# Substitution by substitution: a minibinder for Pantoea sigma-24

The target is RNA polymerase subunit sigma-24 from Pantoea.

Target sequence: MSALSDDEIRALLPHLQRFALGLTRERMAAEDLVQNTLVKALDAARDDTRSLRAWLFSILWHQFIDGERRRKRWQAIMTLFSRAEPFAESAEHHAIADEMLALFARLPADSRALLLLVNVEGMRYQEAADTLDIPLGTVMSRLSRARKQLQHMTEGLPAPVTLRRLK

Starting binder sequence: MASEEEFLEEVREARYEGKDIPISFIVEGIMFILELKELKEEVKKNGGSEEDRRRLEKKERDFDRFFIRFERRWKRR

Folding the sequences together gives this model.
Amino acid sequence: MSALSDDEIRALLPHLQRFALGLTRERMAAEDLVQNTLVKALDAARDDTRSLRAWLFSILWHQFIDGERRRKRWQAIMTLFSRAEPFAESAEHHAIADEMLALFARLPADSRALLLLVNVEGMRYQEAADTLDIPLGTVMSRLSRARKQLQHMTEGLPAPVTLRRLK
Amino acid sequence: MASEEEFLEEVREARYEGKDIPISFIVEGIMFILELKELKEEVKKNGGSEEDRRRLEKKERDFDRFFIRFERRWKRR
């Protein structure tokens, strides 16, 4: 039934789109993921044990993970049938603002999801745990590891010197 | 005029000076950079439709406001 409020969905849609983009790192894939999530949400019974946000983001997360498993299986199959490495990763990252994007891309998907849920979407740790369907302790340990990984990556950046400070 | 490169250089300068950068600013900045990159590519690919340009311009303004908040937090002493 339509337990979903149109106003609530409309308010959450930009956040859902942002989360999808952070996970997929590619706009068309993110748009497809959001669309599939909304179709599934309209067809599913609402889980009243979670907030609407946690419930919708959980559907999106599980759609994303299922797609990741299918893509990896397909990639393994295509490797068996290809002359060479079949995929260049995403478009080549150039030196412009790409260093931070590359660091983010190297994080495991669950680490990226947790950083996005907590640090971008503002979820409390328990809400993030409900969203990803993992224990609270796992959220805390994985966030700690992901944050340390990001900090270490920023410590590896070269010292910047702007020419405008030459006085 | 804030740019992705200026944000990265501010992060590098803060780390070089030994300042801790809140992880939330790093992650939010990464999302702005990613969103701007994708919108810029779409504007180029589609010949710059009016809707795509409006979305890009809005995101650029949001990035400017975010960048100002970041600079204020790091310039406080």

Both the structures and the binding changes discussed here are computed predictions, not measurements.

## 1. L34H/K37Q

On binder helix 2, L34 rests against target L21 and R25, while K37 hydrogen-bonds to target H93 and forms a salt bridge with D98. Is L34H/K37Q worth synthesizing if we want tighter binding?

No, it is predicted to bind worse, so the starting design remains our template, the best design so far. H34 keeps leucine's partners and adds target L101, but Q37 loses both polar bonds. Either that loss or a polar ring in greasy surroundings could be responsible.

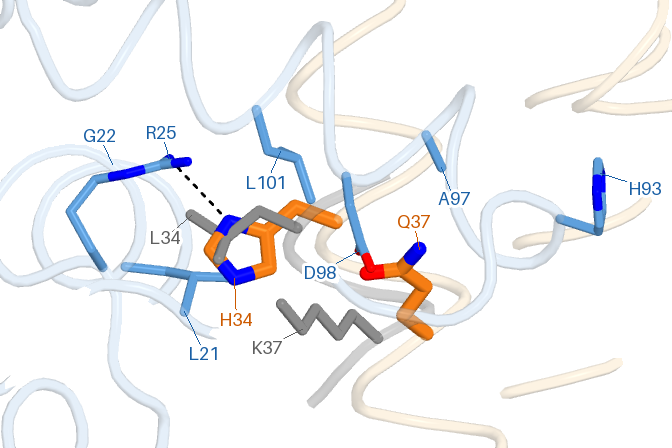
L34H/K37Q near target L21, R25, H93 and D98, with old side chains gray, new ones orange and target residues blue. Each close-up shows one of several predicted models, with close polar atoms joined by dashes; the text counts only contacts that most of the models share.

## 2. E4Q/K37M/E42D

Binder E4 has no steady partner, K37 bonds to target H93 and D98, and E42 pairs with target R27. Is E4Q/K37M/E42D likely to gain or lose affinity?

It is predicted to lose a great deal. The variant cannot be placed reliably on the target, so no new contacts are available to explain why.

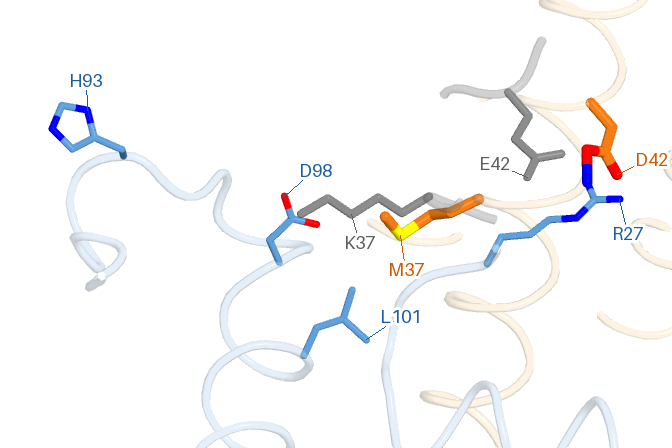
K37M/E42D with target R27, H93 and D98.

## 3. I21Q/L34M/E42D

The backbone of binder loop residue I21 hydrogen-bonds to target Q151; L34 meets target L21 and R25, and E42 meets target R27. Would you call I21Q/L34M/E42D better, worse or a tie?

Worse, by prediction. Q21 loses the hydrogen bond, M34 adds target L101, and D42 keeps the salt bridge. The whole binder shifts, which may matter more than any single contact.

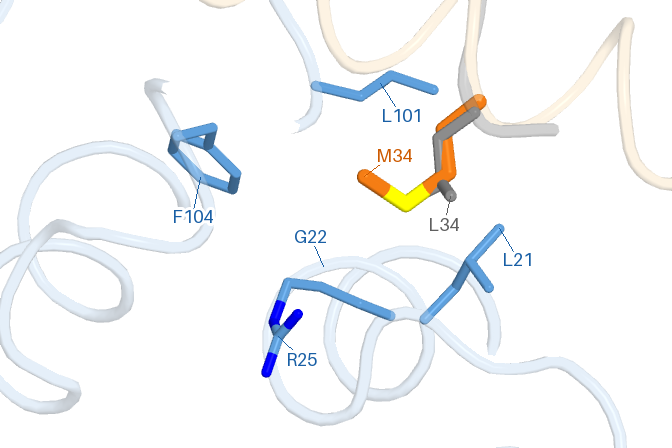
L34M among target L21, R25 and L101.

## 4. R15Y/M31K

R15, on binder helix 1, touches target T154 and pairs with E155. M31, on helix 2, nestles among target R18, G22 and L116. Does R15Y/M31K weaken or strengthen binding?

It sharply weakens predicted binding, leaving no dependable arrangement of the complex. One plausible cause is lysine's charge, placed beside an arginine and a leucine of the target.

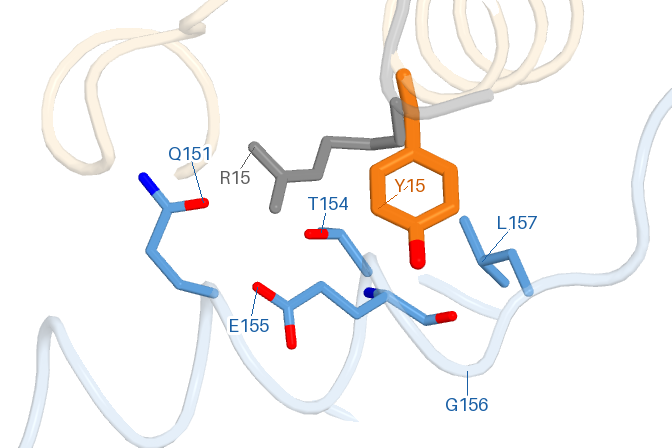
R15Y laid onto the template's pose, near target Q151, T154 and E155.

## 5. I30F/E38Y

On binder helix 2, I30 lies against target M100 and F104, and E38 against target R27. Does I30F/E38Y gain or lose affinity relative to the template?

Neither; computed affinity is about the same, and the template stays. F30 touches target R25, L101 and F104, while Y38 meets target L21 and R27 and hydrogen-bonds to the R25 backbone. Both rings seem to fit, but extra contact need not mean improvement.

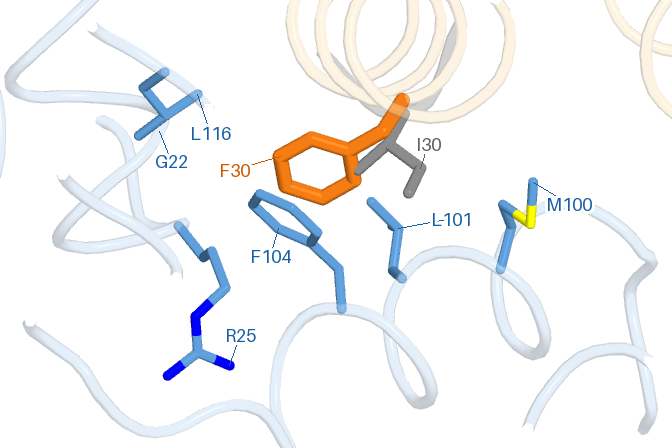
I30F beside target R25, M100, L101 and F104.

## 6. A2L/R15L

Binder A2 makes no lasting contact, while R15 has its salt bridge to target E155. Would A2L/R15L be worth making for tighter binding?

Probably not; predicted binding looks unchanged, and we keep the template. L2 finds no partner, and L15 retains only target T154. The salt bridge appears dispensable.

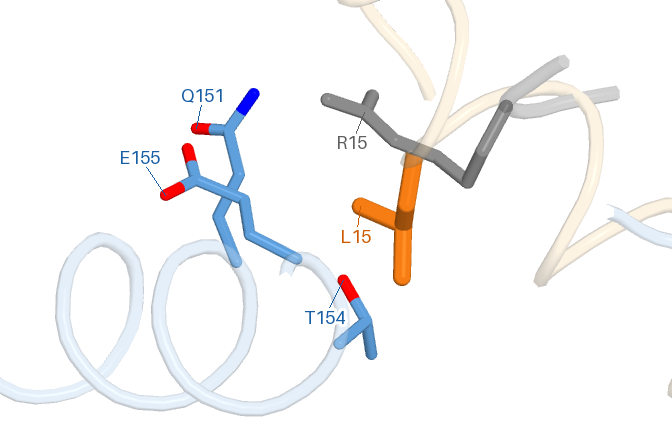
R15L beside target T154 and E155.

## 7. F7W/I33L

F7, on binder helix 1, has no steady hold on the target; I33, on helix 2, touches target A97 and L101. Should we expect F7W/I33L to gain or lose affinity?

A gain is predicted, and this becomes the template. W7 reaches target M100, and L33 sits against target A97 and M100. Covering that methionine from both helices probably buries more nonpolar surface, though we cannot divide the credit.

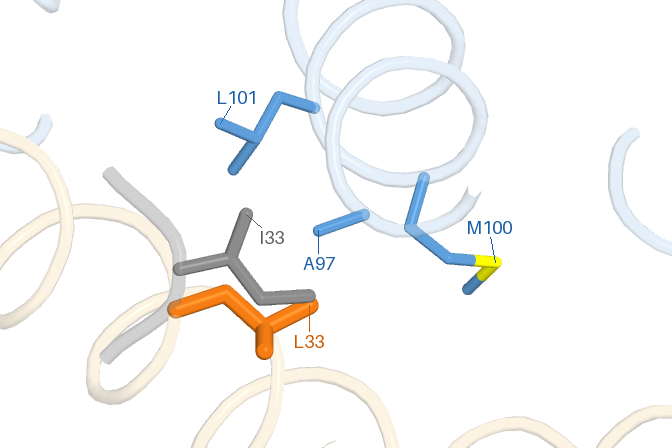
I33L with target A97, M100 and L101.

## 8. M31Q/E35W

Binder M31 now contacts target R18, G22, L116 and V120, and E35, a turn along, leans on target R18. Is M31Q/E35W better, worse or tied?

Far worse, as modelled. Q31 hydrogen-bonds to the target R18 backbone but abandons the rest of the pocket, while W35 lies on target R18 and L21. As with lysine in step 4, a polar group seems a poor replacement for methionine, although tryptophan may share the blame.

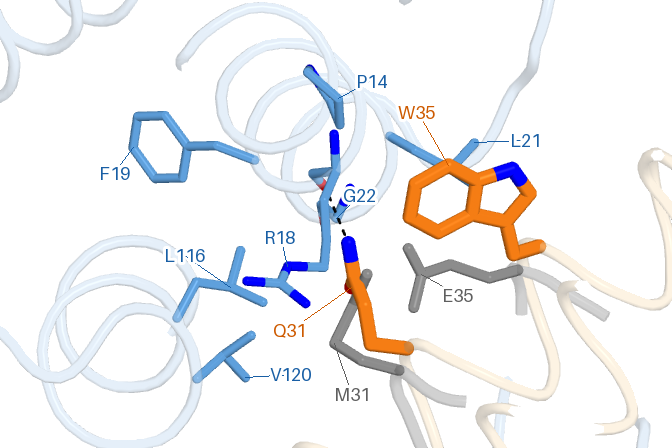
M31Q/E35W among target R18, L21, G22, L116 and V120.

## 9. L8V/R12V

On binder helix 1, L8 touches target I96 and M100, while R12 pairs with target E99 and rests on L157. Will L8V/R12V weaken binding or strengthen it?

It strengthens predicted binding, and both substitutions join the template. V8 adds target A97, V12 meets target L157 and P160, and binder E5 gains hydrogen bonds to the target backbone at I96 and A97. Smaller side chains may let the helix settle more snugly, outweighing the lost salt bridge.

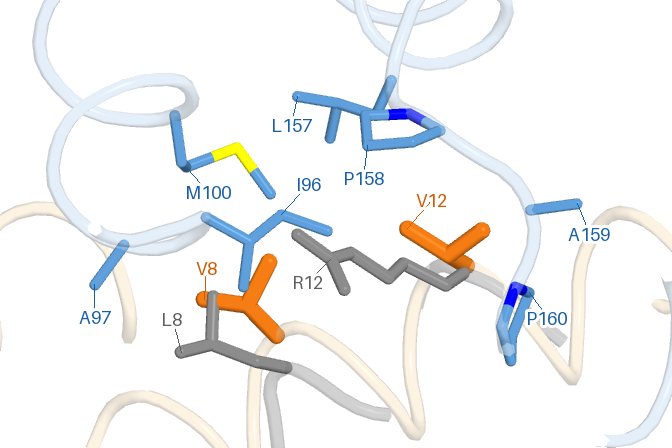
L8V/R12V with target I96, A97, M100, L157 and P160.

## 10. I21V/E35Q/E42A

Binder I21 now only grazes target Q151, E35 touches target L21, and E42 pairs with target R27. Compared with the template, does I21V/E35Q/E42A gain affinity or lose it?

Neither; predicted affinity holds, and the template is unchanged. V21 still grazes target Q151, Q35 adds target R18, and A42 gives up the salt bridge, suggesting that this pairing contributes little.

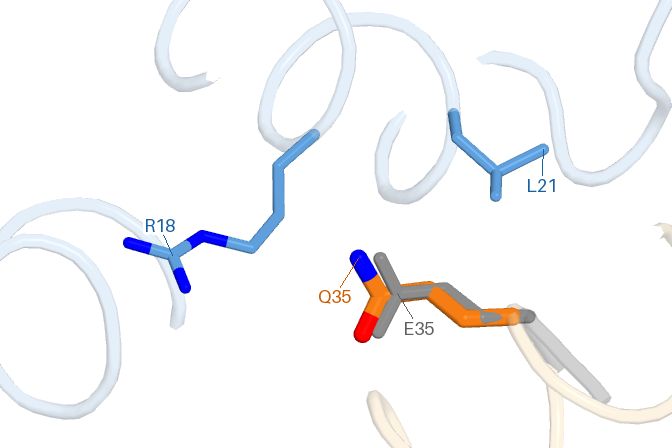
E35Q beside target R18 and L21.

## 11. I21D/L33M

Binder I21 skims target Q151, and L33 covers target A97, M100 and L101. If tighter binding is the goal, does I21D/L33M merit synthesis?

No, it is expected to bind far worse. D21 hydrogen-bonds to target N119, and M33 trades target M100 for P160. The binder shifts and its E5 loses the backbone bonds, so the new contacts probably come at the expense of helix 1's seating.

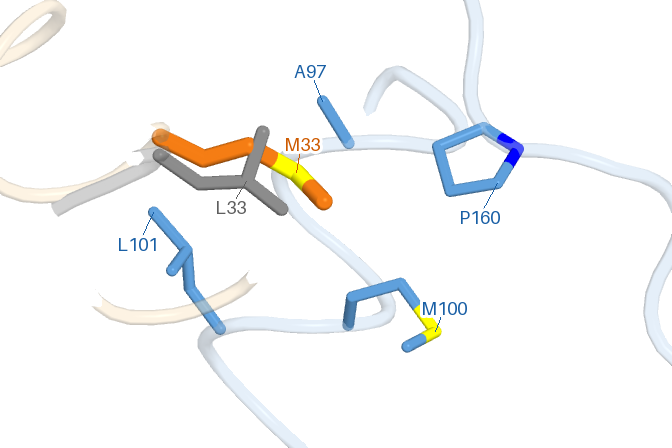
L33M with target A97, M100, L101 and P160.

## 12. E4D/V8I

Binder E4 brushes target A97, while V8 fits against target I96, A97 and M100. Is a gain or a loss of affinity likelier for E4D/V8I?

A large loss is predicted. D4 has no stable contact, I8 loses target M100, and binder E5 again loses its backbone bonds. Even conservative substitutions can apparently unseat this end of the helix.

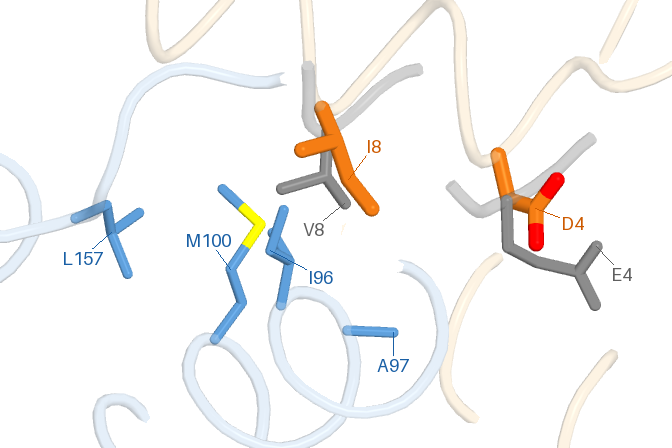
E4D/V8I near target I96, A97 and M100.

## 13. R15F/E35R

Binder R15 touches target Q151 and pairs with E155; E35 rests on target L21. How would you tag R15F/E35R: better, worse or tie?

Far worse in the prediction. F15 keeps both neighbours without the salt bridge, and R35 brings positive charge near target R27. Since uncharged replacements at both positions are tolerated in steps 6 and 10, repulsion is a reasonable suspect, though the ring may also cost something.

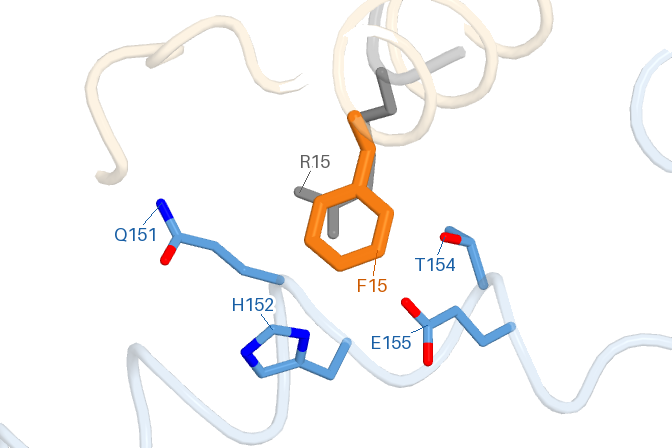
R15F beside target Q151 and E155.

## 14. I30M/L34W

Binder I30 contacts target M100, F104 and L150, and L34 contacts target L21 and R25. Does binding grow weaker or stronger with I30M/L34W?

Much weaker, as computed. M30 keeps the same partners, while W34 leaves target L21 and reaches L101, F104 and A105. Binder M31 loses target V120, and binder L33 loses target M100, suggesting that the bulky ring disturbs its neighbours.

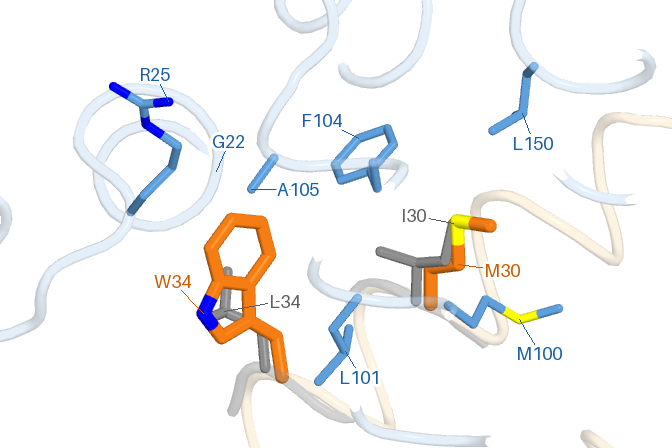
I30M/L34W among target R25, M100, L101, F104 and A105.

## 15. E5D/I23D/V27L

Binder E5 bonds to the target backbone at I96 and A97. Early in helix 2, I23 touches target R147 and L150, and V27 touches target L115 and N119. Does E5D/I23D/V27L gain or lose affinity against the template?

It gains predicted affinity and becomes the template. D5 keeps the bond to target A97, D23 adds a salt bridge to target R147, and L27 extends to target L150. Charge pairing and fuller packing may both help, even as binder K37 loses its bridge to target D98.

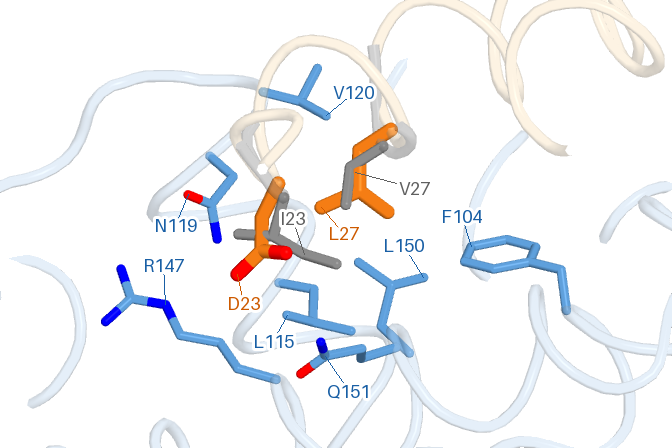
I23D/V27L with target L115, N119, R147 and L150.

## 16. K45R/R55K

K45, on binder helix 2, has no regular partner, and R55, on helix 3, sits near the like-charged target R27. Is K45R/R55K worth synthesizing for a tighter complex?

Probably not; modelled binding looks unchanged, so the template stands. Neither new residue steadily engages the target, and the repulsion removed is presumably minor.

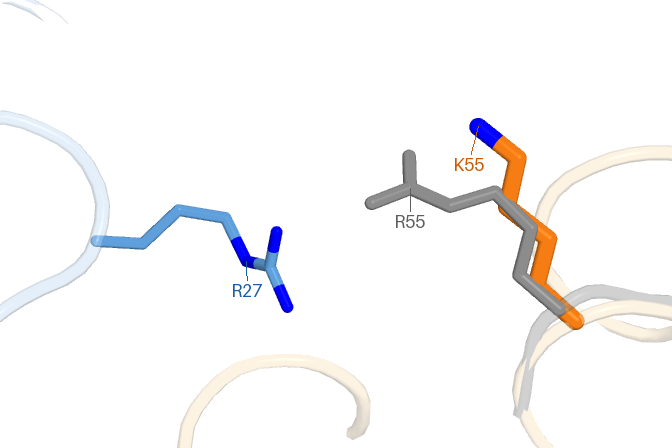
R55K and target R27.

## 17. M31D/L34I/E42W

Binder M31 occupies the pocket of target R18, G22, L116 and V120; L34 touches target L21, R25 and L101; E42 touches target R27. Would you expect M31D/L34I/E42W to gain or lose affinity?

The predicted loss is large, and no trustworthy placement emerges. Burying aspartate in a largely nonpolar pocket is a likely cause, consistent with steps 4 and 8, though none changes M31 alone.

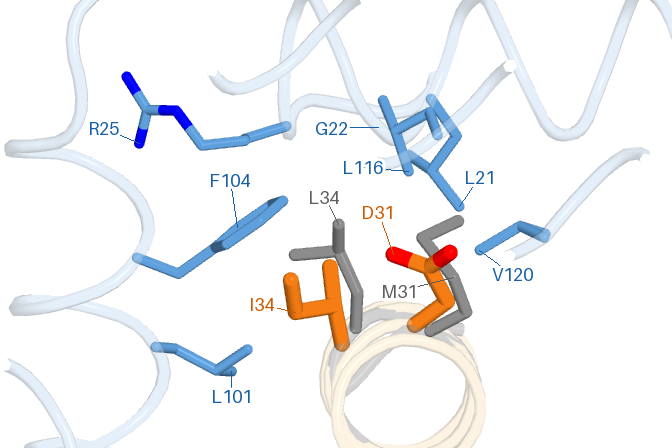
M31D/L34I laid onto the template's pose, near target L21, G22, R25, L116 and V120.

## What this target wants from a binder

The best design comes from step 15. It carries E5D/F7W/L8V/R12V/I23D/V27L/I33L and is predicted to bind far better than the start, with a confidently modelled interface.

Final sequence: MASEDEWVEEVVEARYEGKDIPDSFILEGIMFLLELKELKEEVKKNGGSEEDRRRLEKKERDFDRFFIRFERRWKRR

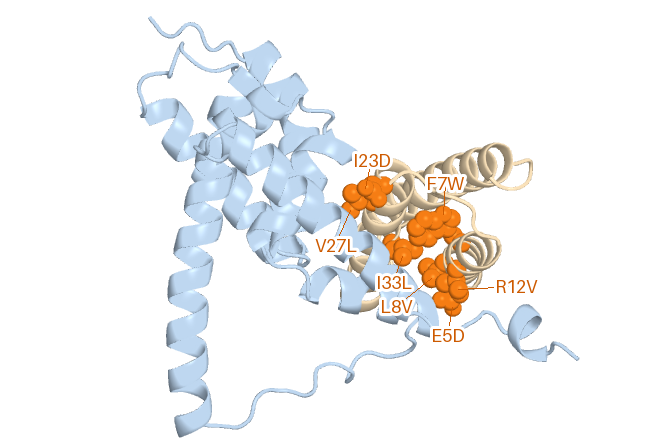
The final complex, with the target pale blue, the binder pale orange and side chains that differ from the start as orange spheres.

The predictions favor a nonpolar stripe of medium-sized side chains along binder helix 2. L27 meets target L115 and L150, I30 and L33 surround target M100, M31 reaches target L116 and V120, and L34 spans target L21 and L101. At the stripe's end, an acidic residue at binder position 23 complements target R147.

On binder helix 1, they favor tryptophan at position 7 against target M100, compact valines at 8 and 12, and a hydrogen-bond acceptor at 5 for the target backbone around A97. The original salt bridges from binder positions 12, 15, 37 and 42 appear expendable.

They disfavor polar or charged replacements for binder M31, replacing L34, positive charge at 35, and substitutions that unseat helix 1. Because every step changes several residues, these preferences are inferences from combinations.